# Mutating a minibinder against 2-C-methyl-D-erythritol 2,4-cyclodiphosphate synthase

The surface this binder covered was an aromatic patch built from helices and a connecting loop, bordered by lysines and acidic side chains. It belongs to 2-C-methyl-D-erythritol 2,4-cyclodiphosphate synthase from a Marinimicrobia bacterium. All structures and binding outcomes here were computed, not measured.

Target sequence: MNFRVGNGIDCHKLVPNKKLILGGVLVDSNLGLEGHSDGDAVIHAIVDSMLGALSLGDIGTFFPSEDEQWENANSSIFLKFAHKKINEFDFIVNNIDITIILQSPSLKKYIYDIRNNISNLLNINIDCISVKATTTDKLGFIGENKGLVALVSTLLVNNGN

Starting binder, 63 residues: QTAQETFADLLLEYEDFLQRGGDFDSPEEFDEAMDEFFDEYFEEHGLSEEMRERFRRYRRRRQ

Each mutant was built on, and compared with, the best design up to that point, called the reference. All mutations were in the binder.

## 1. Q4W+R62P

Taking on Q4W+R62P resulted in a large predicted loss of binding. Q4, on binder helix 1, had hydrogen-bonded to the backbone of target Q69 and rested against target W70 and A73, while R62, on helix 3, only grazed target F62. The mutant could not be placed reliably. Either the bulky tryptophan or the helix-breaking proline could have been responsible.

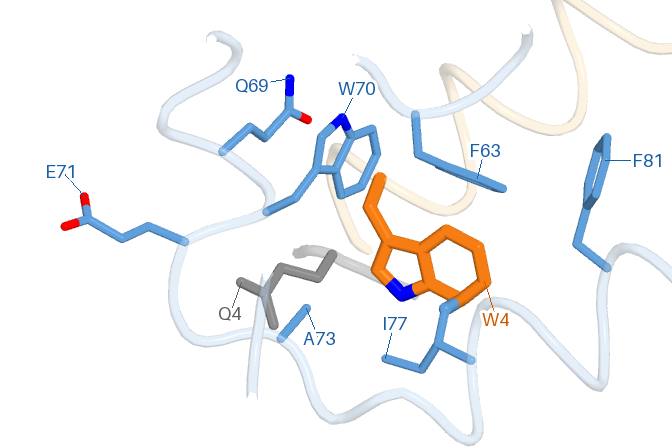
Q4W near target Q69, W70 and A73, with the old side chain gray, the new one orange and target residues blue. The close-ups each come from a single predicted structure, whose polar contacts are dashed; a bond that most other predictions lack is treated as absent in the text.

## 2. F7M+L12F

F7M+L12F, compared with the reference, was predicted to enhance affinity. F12 kept leucine's contacts with target F81 and K84 and added K85. Position 7 let go of target Q69 but stayed on W70, which binder L11 now also reached. Fuller coverage of the patch was a plausible cause, though neither mutation was tested alone. Both were carried forward.

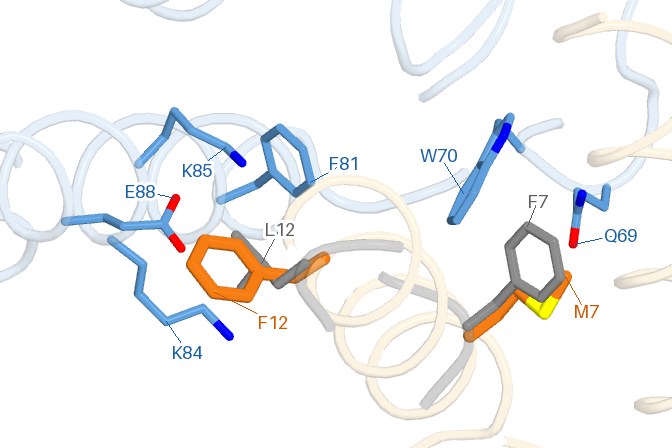
F7M and L12F with target W70, F81, K84 and K85.

## 3. F12M+Y58T

Judged against the reference, F12M+Y58T diminished predicted binding. M12 touched the same target residues as F12. Position 58 traded a hydrogen bond to the backbone of target F62 for one to Q69, while binder R62 picked up that backbone and binder L11 reached target F63. The contacts did not clearly explain the loss, although two aromatic rings were gone.

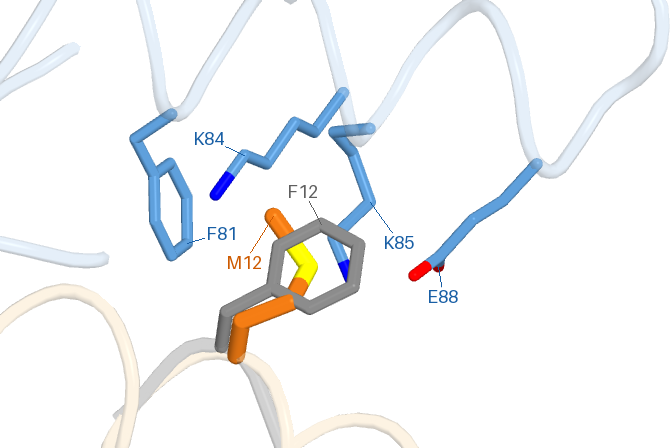
F12M beside target F81, K84 and K85.

## 4. Q19R

With Q19R, the result was essentially no change in modelled binding. Arginine kept the contact with target F89 and added a salt bridge to E88. Exposed ion pairs often barely repay the cost of shedding water, which may have applied here. The reference kept Q19.

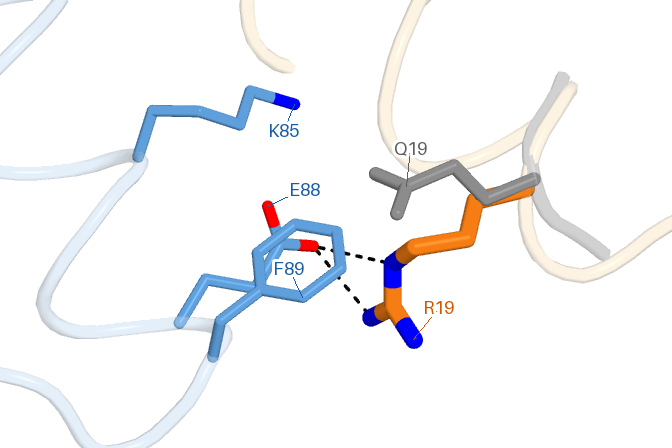
Q19R next to target E88 and F89.

## 5. Q4V+R61D

Q4V+R61D was predicted to reduce affinity sharply relative to the reference, and no dependable binding mode emerged. Valine could not replace Q4's hydrogen bonds to the backbone of target Q69 and E71. Aspartate put a negative charge where binder R61 had paired with target D67. Either change might have sufficed.

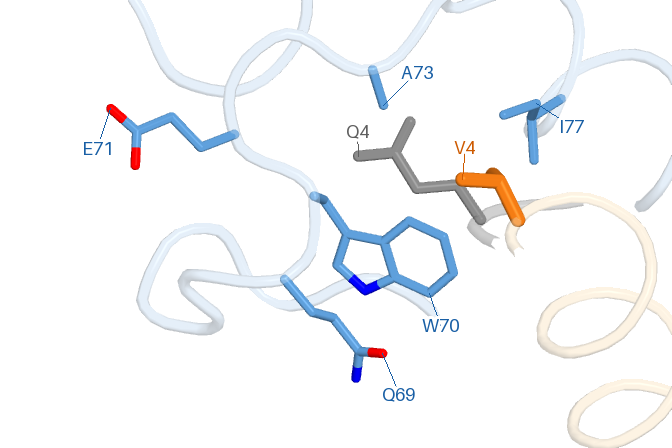
Q4V overlaid on the earlier pose, near target Q69, E71 and A73.

## 6. Q4W

Against the reference, Q4W alone conferred much weaker predicted binding and left the binder's placement uncertain. The proline in mutant 1 was therefore not needed for a loss this large. Glutamine's slim amide probably met the target backbone at Q69 and E71 in a way an indole ring could not.

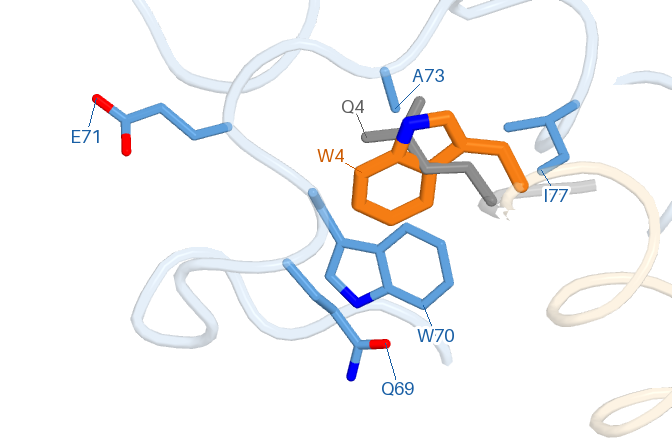
Q4W among target Q69, W70, E71 and A73.

## 7. D16S

Giving the binder D16S brought an improvement in computed binding. Aspartate had sat close to target E88, acid against acid, whereas serine hydrogen-bonded to it. Binder Y58 also settled against target F62. Replacing repulsion with a small neutral donor likely explained the gain, and S16 joined the reference.

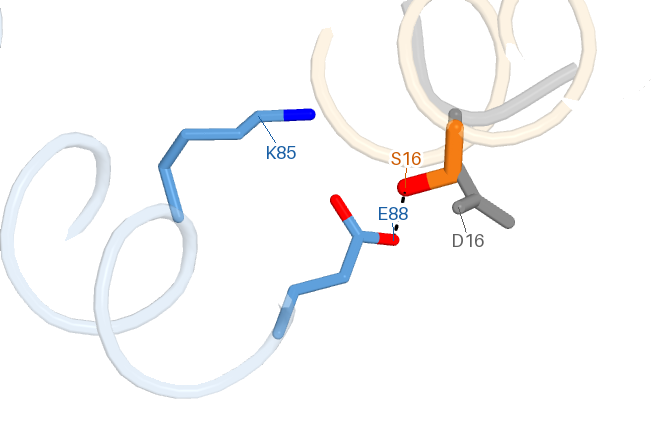
D16S facing target K85 and E88.

## 8. A8E

A8E, compared with the reference, was predicted to cut affinity severely. Alanine had lightly brushed target F63, W70, I77 and F81, and the mutant found no convincing pose. Burying a larger, charged side chain among those hydrophobic residues was probably too costly.

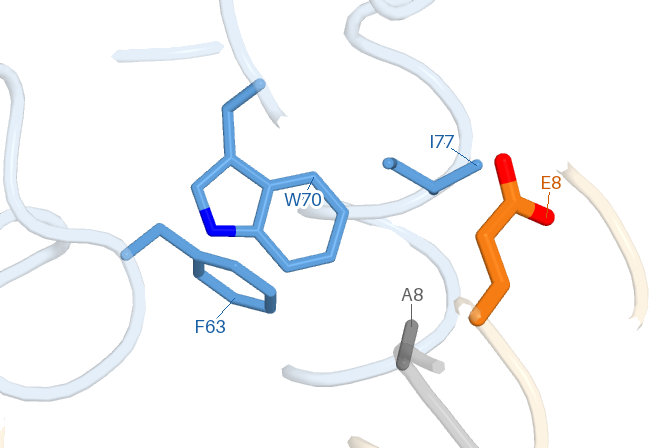
A8E with target F63, W70 and I77.

## 9. R61K

Judged against the reference, R61K greatly diminished modelled binding. R61 had formed a salt bridge with target D67, and with lysine the complex could not be modelled confidently. Positive charge alone seemed insufficient, perhaps because the site needed arginine's reach and its flat array of hydrogen-bond donors.

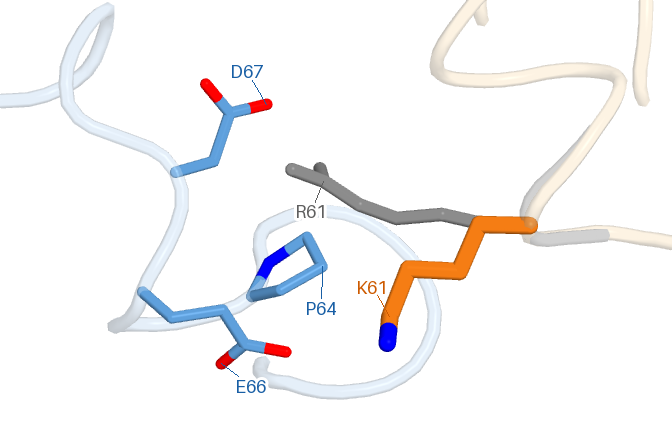
R61K superimposed on the earlier pose, by target P64, E66 and D67.

## 10. D9E+R57K

Adopting D9E+R57K led to a large predicted loss of binding. Binder D9 had paired with target K84, and binder R57 with target E68. Both charges were conserved, yet no reliable pose remained. Salt-bridge geometry may have mattered, but the two mutations could not be separated.

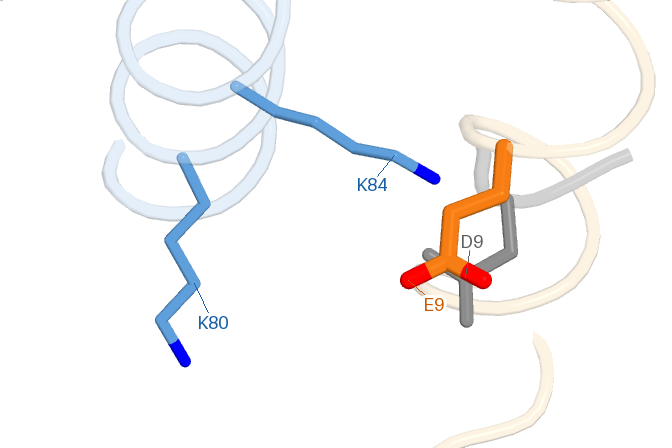
D9E near target K80 and K84.

## 11. Q4R+R61M

Q4R+R61M was expected to leave affinity far below that of the reference, with no trustworthy placement. It replaced the glutamine that bonded to the backbone of target Q69 and E71 and removed the charge facing target D67. Both positions had already been sensitive to single mutations, so both may have contributed.

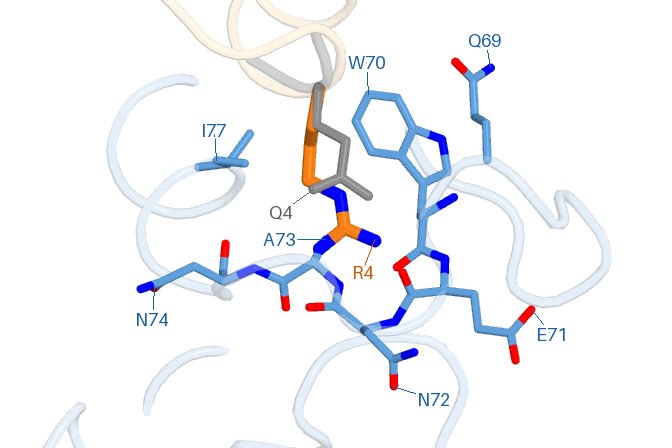
Q4R laid onto the earlier pose, beside target Q69, W70 and E71.

## 12. L11I+R59M

Set against the reference, L11I+R59M conferred improved predicted binding. Leucine had only skimmed the aromatic patch, whereas isoleucine nestled against target F63, W70 and F81. Binder A8 also gained contact with target F63, while binder R54 left target Q69. Position 59 had no consistent target contact before or after, so I11 was the likelier contributor, though it was not isolated. Both mutations were kept.

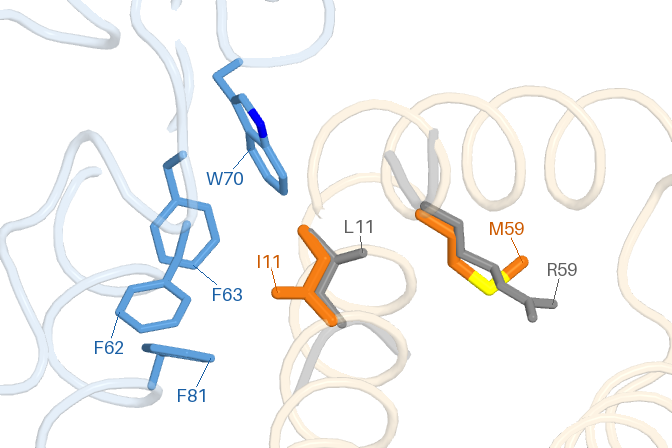
L11I and R59M, shown with target F62, F63, W70 and F81.

## 13. E5V+E15I

With E5V+E15I, the result was a steep loss of computed binding. Binder E5 had lain against target I77, and binder E15 against target F62. Despite those hydrophobic partners, the mutant had no well-defined pose. Two β-branched residues may have fitted poorly or weakened helix 1, but the contacts did not settle it.

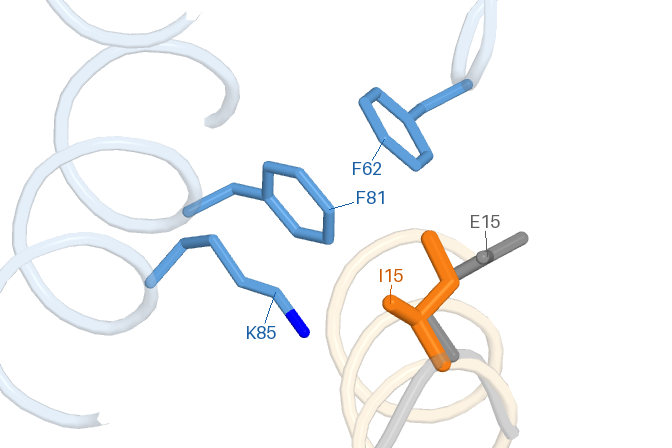
E15I mapped onto the earlier pose, near target F62, F81 and K85.

## 14. E15W+Q19E

E15W+Q19E, compared with the reference, was predicted to raise affinity. W15 covered target T61 as well as F62. E19 stayed on target F89 and formed a salt bridge with K85, although it also sat near the like-charged E88. Binder Y58 regained its hydrogen bond to the backbone of target F62. The broader ring, the ion pair or both could have helped, and both mutations were retained.

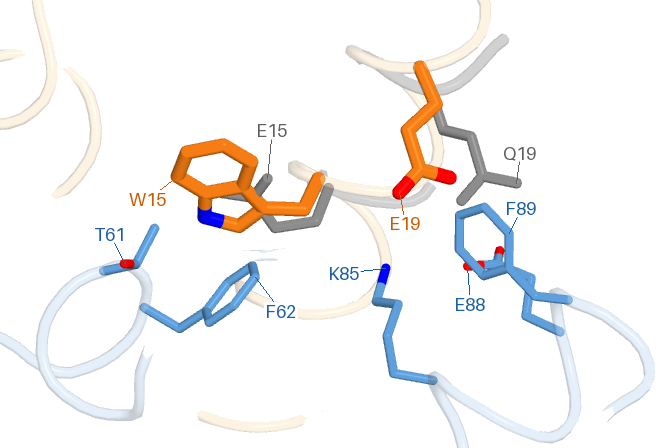
E15W and Q19E with target T61, F62, K85, E88 and F89.

## 15. A8V+Y58H

Judged against the reference, A8V+Y58H conferred far poorer predicted binding. Valine contacted target W70, I77 and F81 in addition to F63, but binder E5 lost target I77. Histidine only grazed target F62, giving up tyrosine's packing and backbone hydrogen bond. Valine may have crowded the interface, or the loss at position 58 may have outweighed its extra contacts.

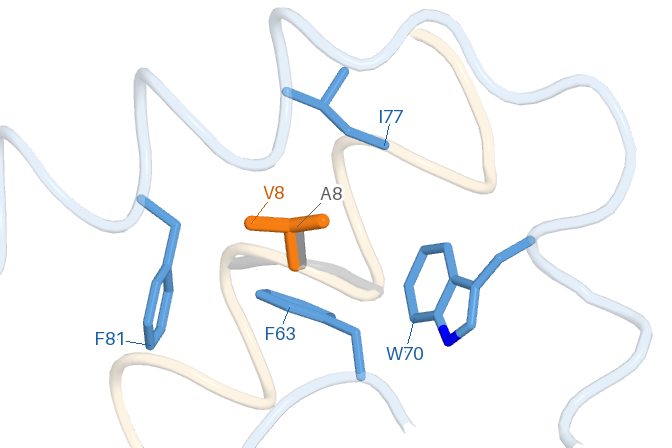
A8V among target F63, W70, I77 and F81.

## 16. Q4W+W15N

Introducing Q4W+W15N produced a large drop in predicted binding, and the binder's position became unclear. Q4's bond to the backbone of target Q69 was again sacrificed, along with the ring that had covered target T61 and F62. Since Q4W alone had been so damaging, this said little about asparagine.

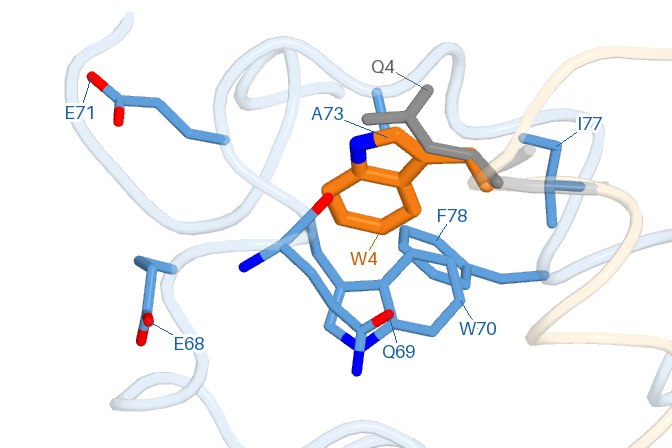
Q4W placed on the earlier pose, by target Q69, W70 and A73.

## 17. R54K+Y58H

R54K+Y58H, relative to the reference, was predicted to reduce affinity greatly. Neither residue at position 54 held a lasting target contact. H58 merely brushed target F62, P64 and D67 and lacked the backbone hydrogen bond, although binder R61 gained packing against target D67. Together with mutant 15, this pointed toward the loss of tyrosine, though Y58H was never tested alone.

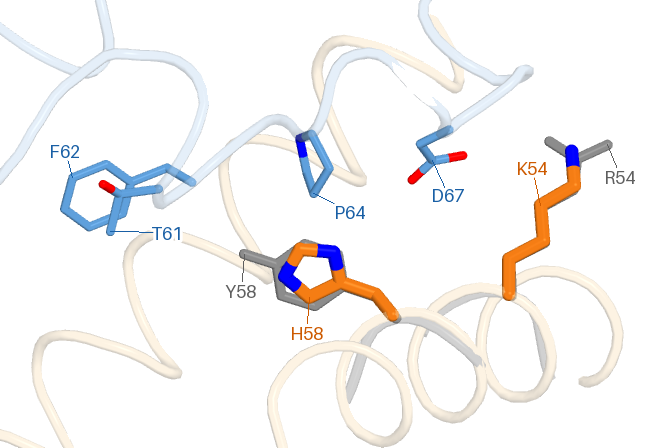
R54K and Y58H with target T61, F62, P64 and D67.

## The resulting design and what the predictions favored

Mutant 14 was the best overall and was predicted to bind far better than the start. It carried F7M+L11I+L12F+E15W+D16S+Q19E+R59M.

Final sequence: QTAQETMADLIFEYWSFLERGGDFDSPEEFDEAMDEFFDEYFEEHGLSEEMRERFRRYMRRRQ

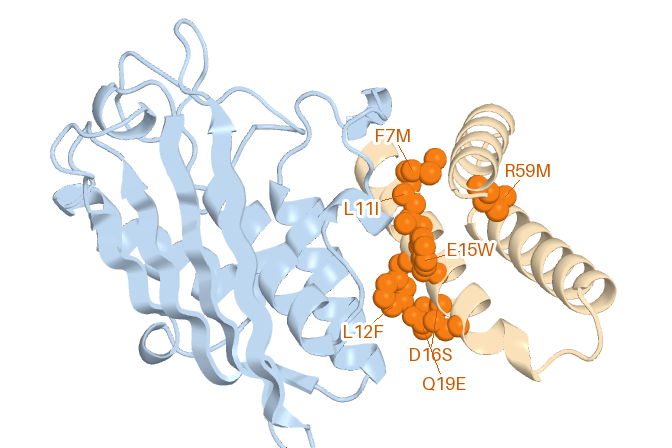
The final complex, with the target pale blue, the binder pale orange and side chains that differ from the start as orange spheres.

The predictions favored a hydrophobic face on binder helix 1, with M7, I11, F12 and W15 spread over target F62, F63, W70 and F81 around a small A8. Those four residues arrived in double mutants, so their individual worth remained uncertain. At the rim, a small neutral hydrogen-bond donor at binder position 16 suited target E88, while binder D9 and E19 paired with target K84 and K85.

The models also favored keeping specific polar contacts: glutamine at binder position 4 for the target's loop backbone, arginine at 61 for target D67, and probably tyrosine at 58 for target F62. They argued against replacing these residues, even with lysine for arginine, and against an acid at position 16 or a charge at position 8, where even modest extra bulk was suspect.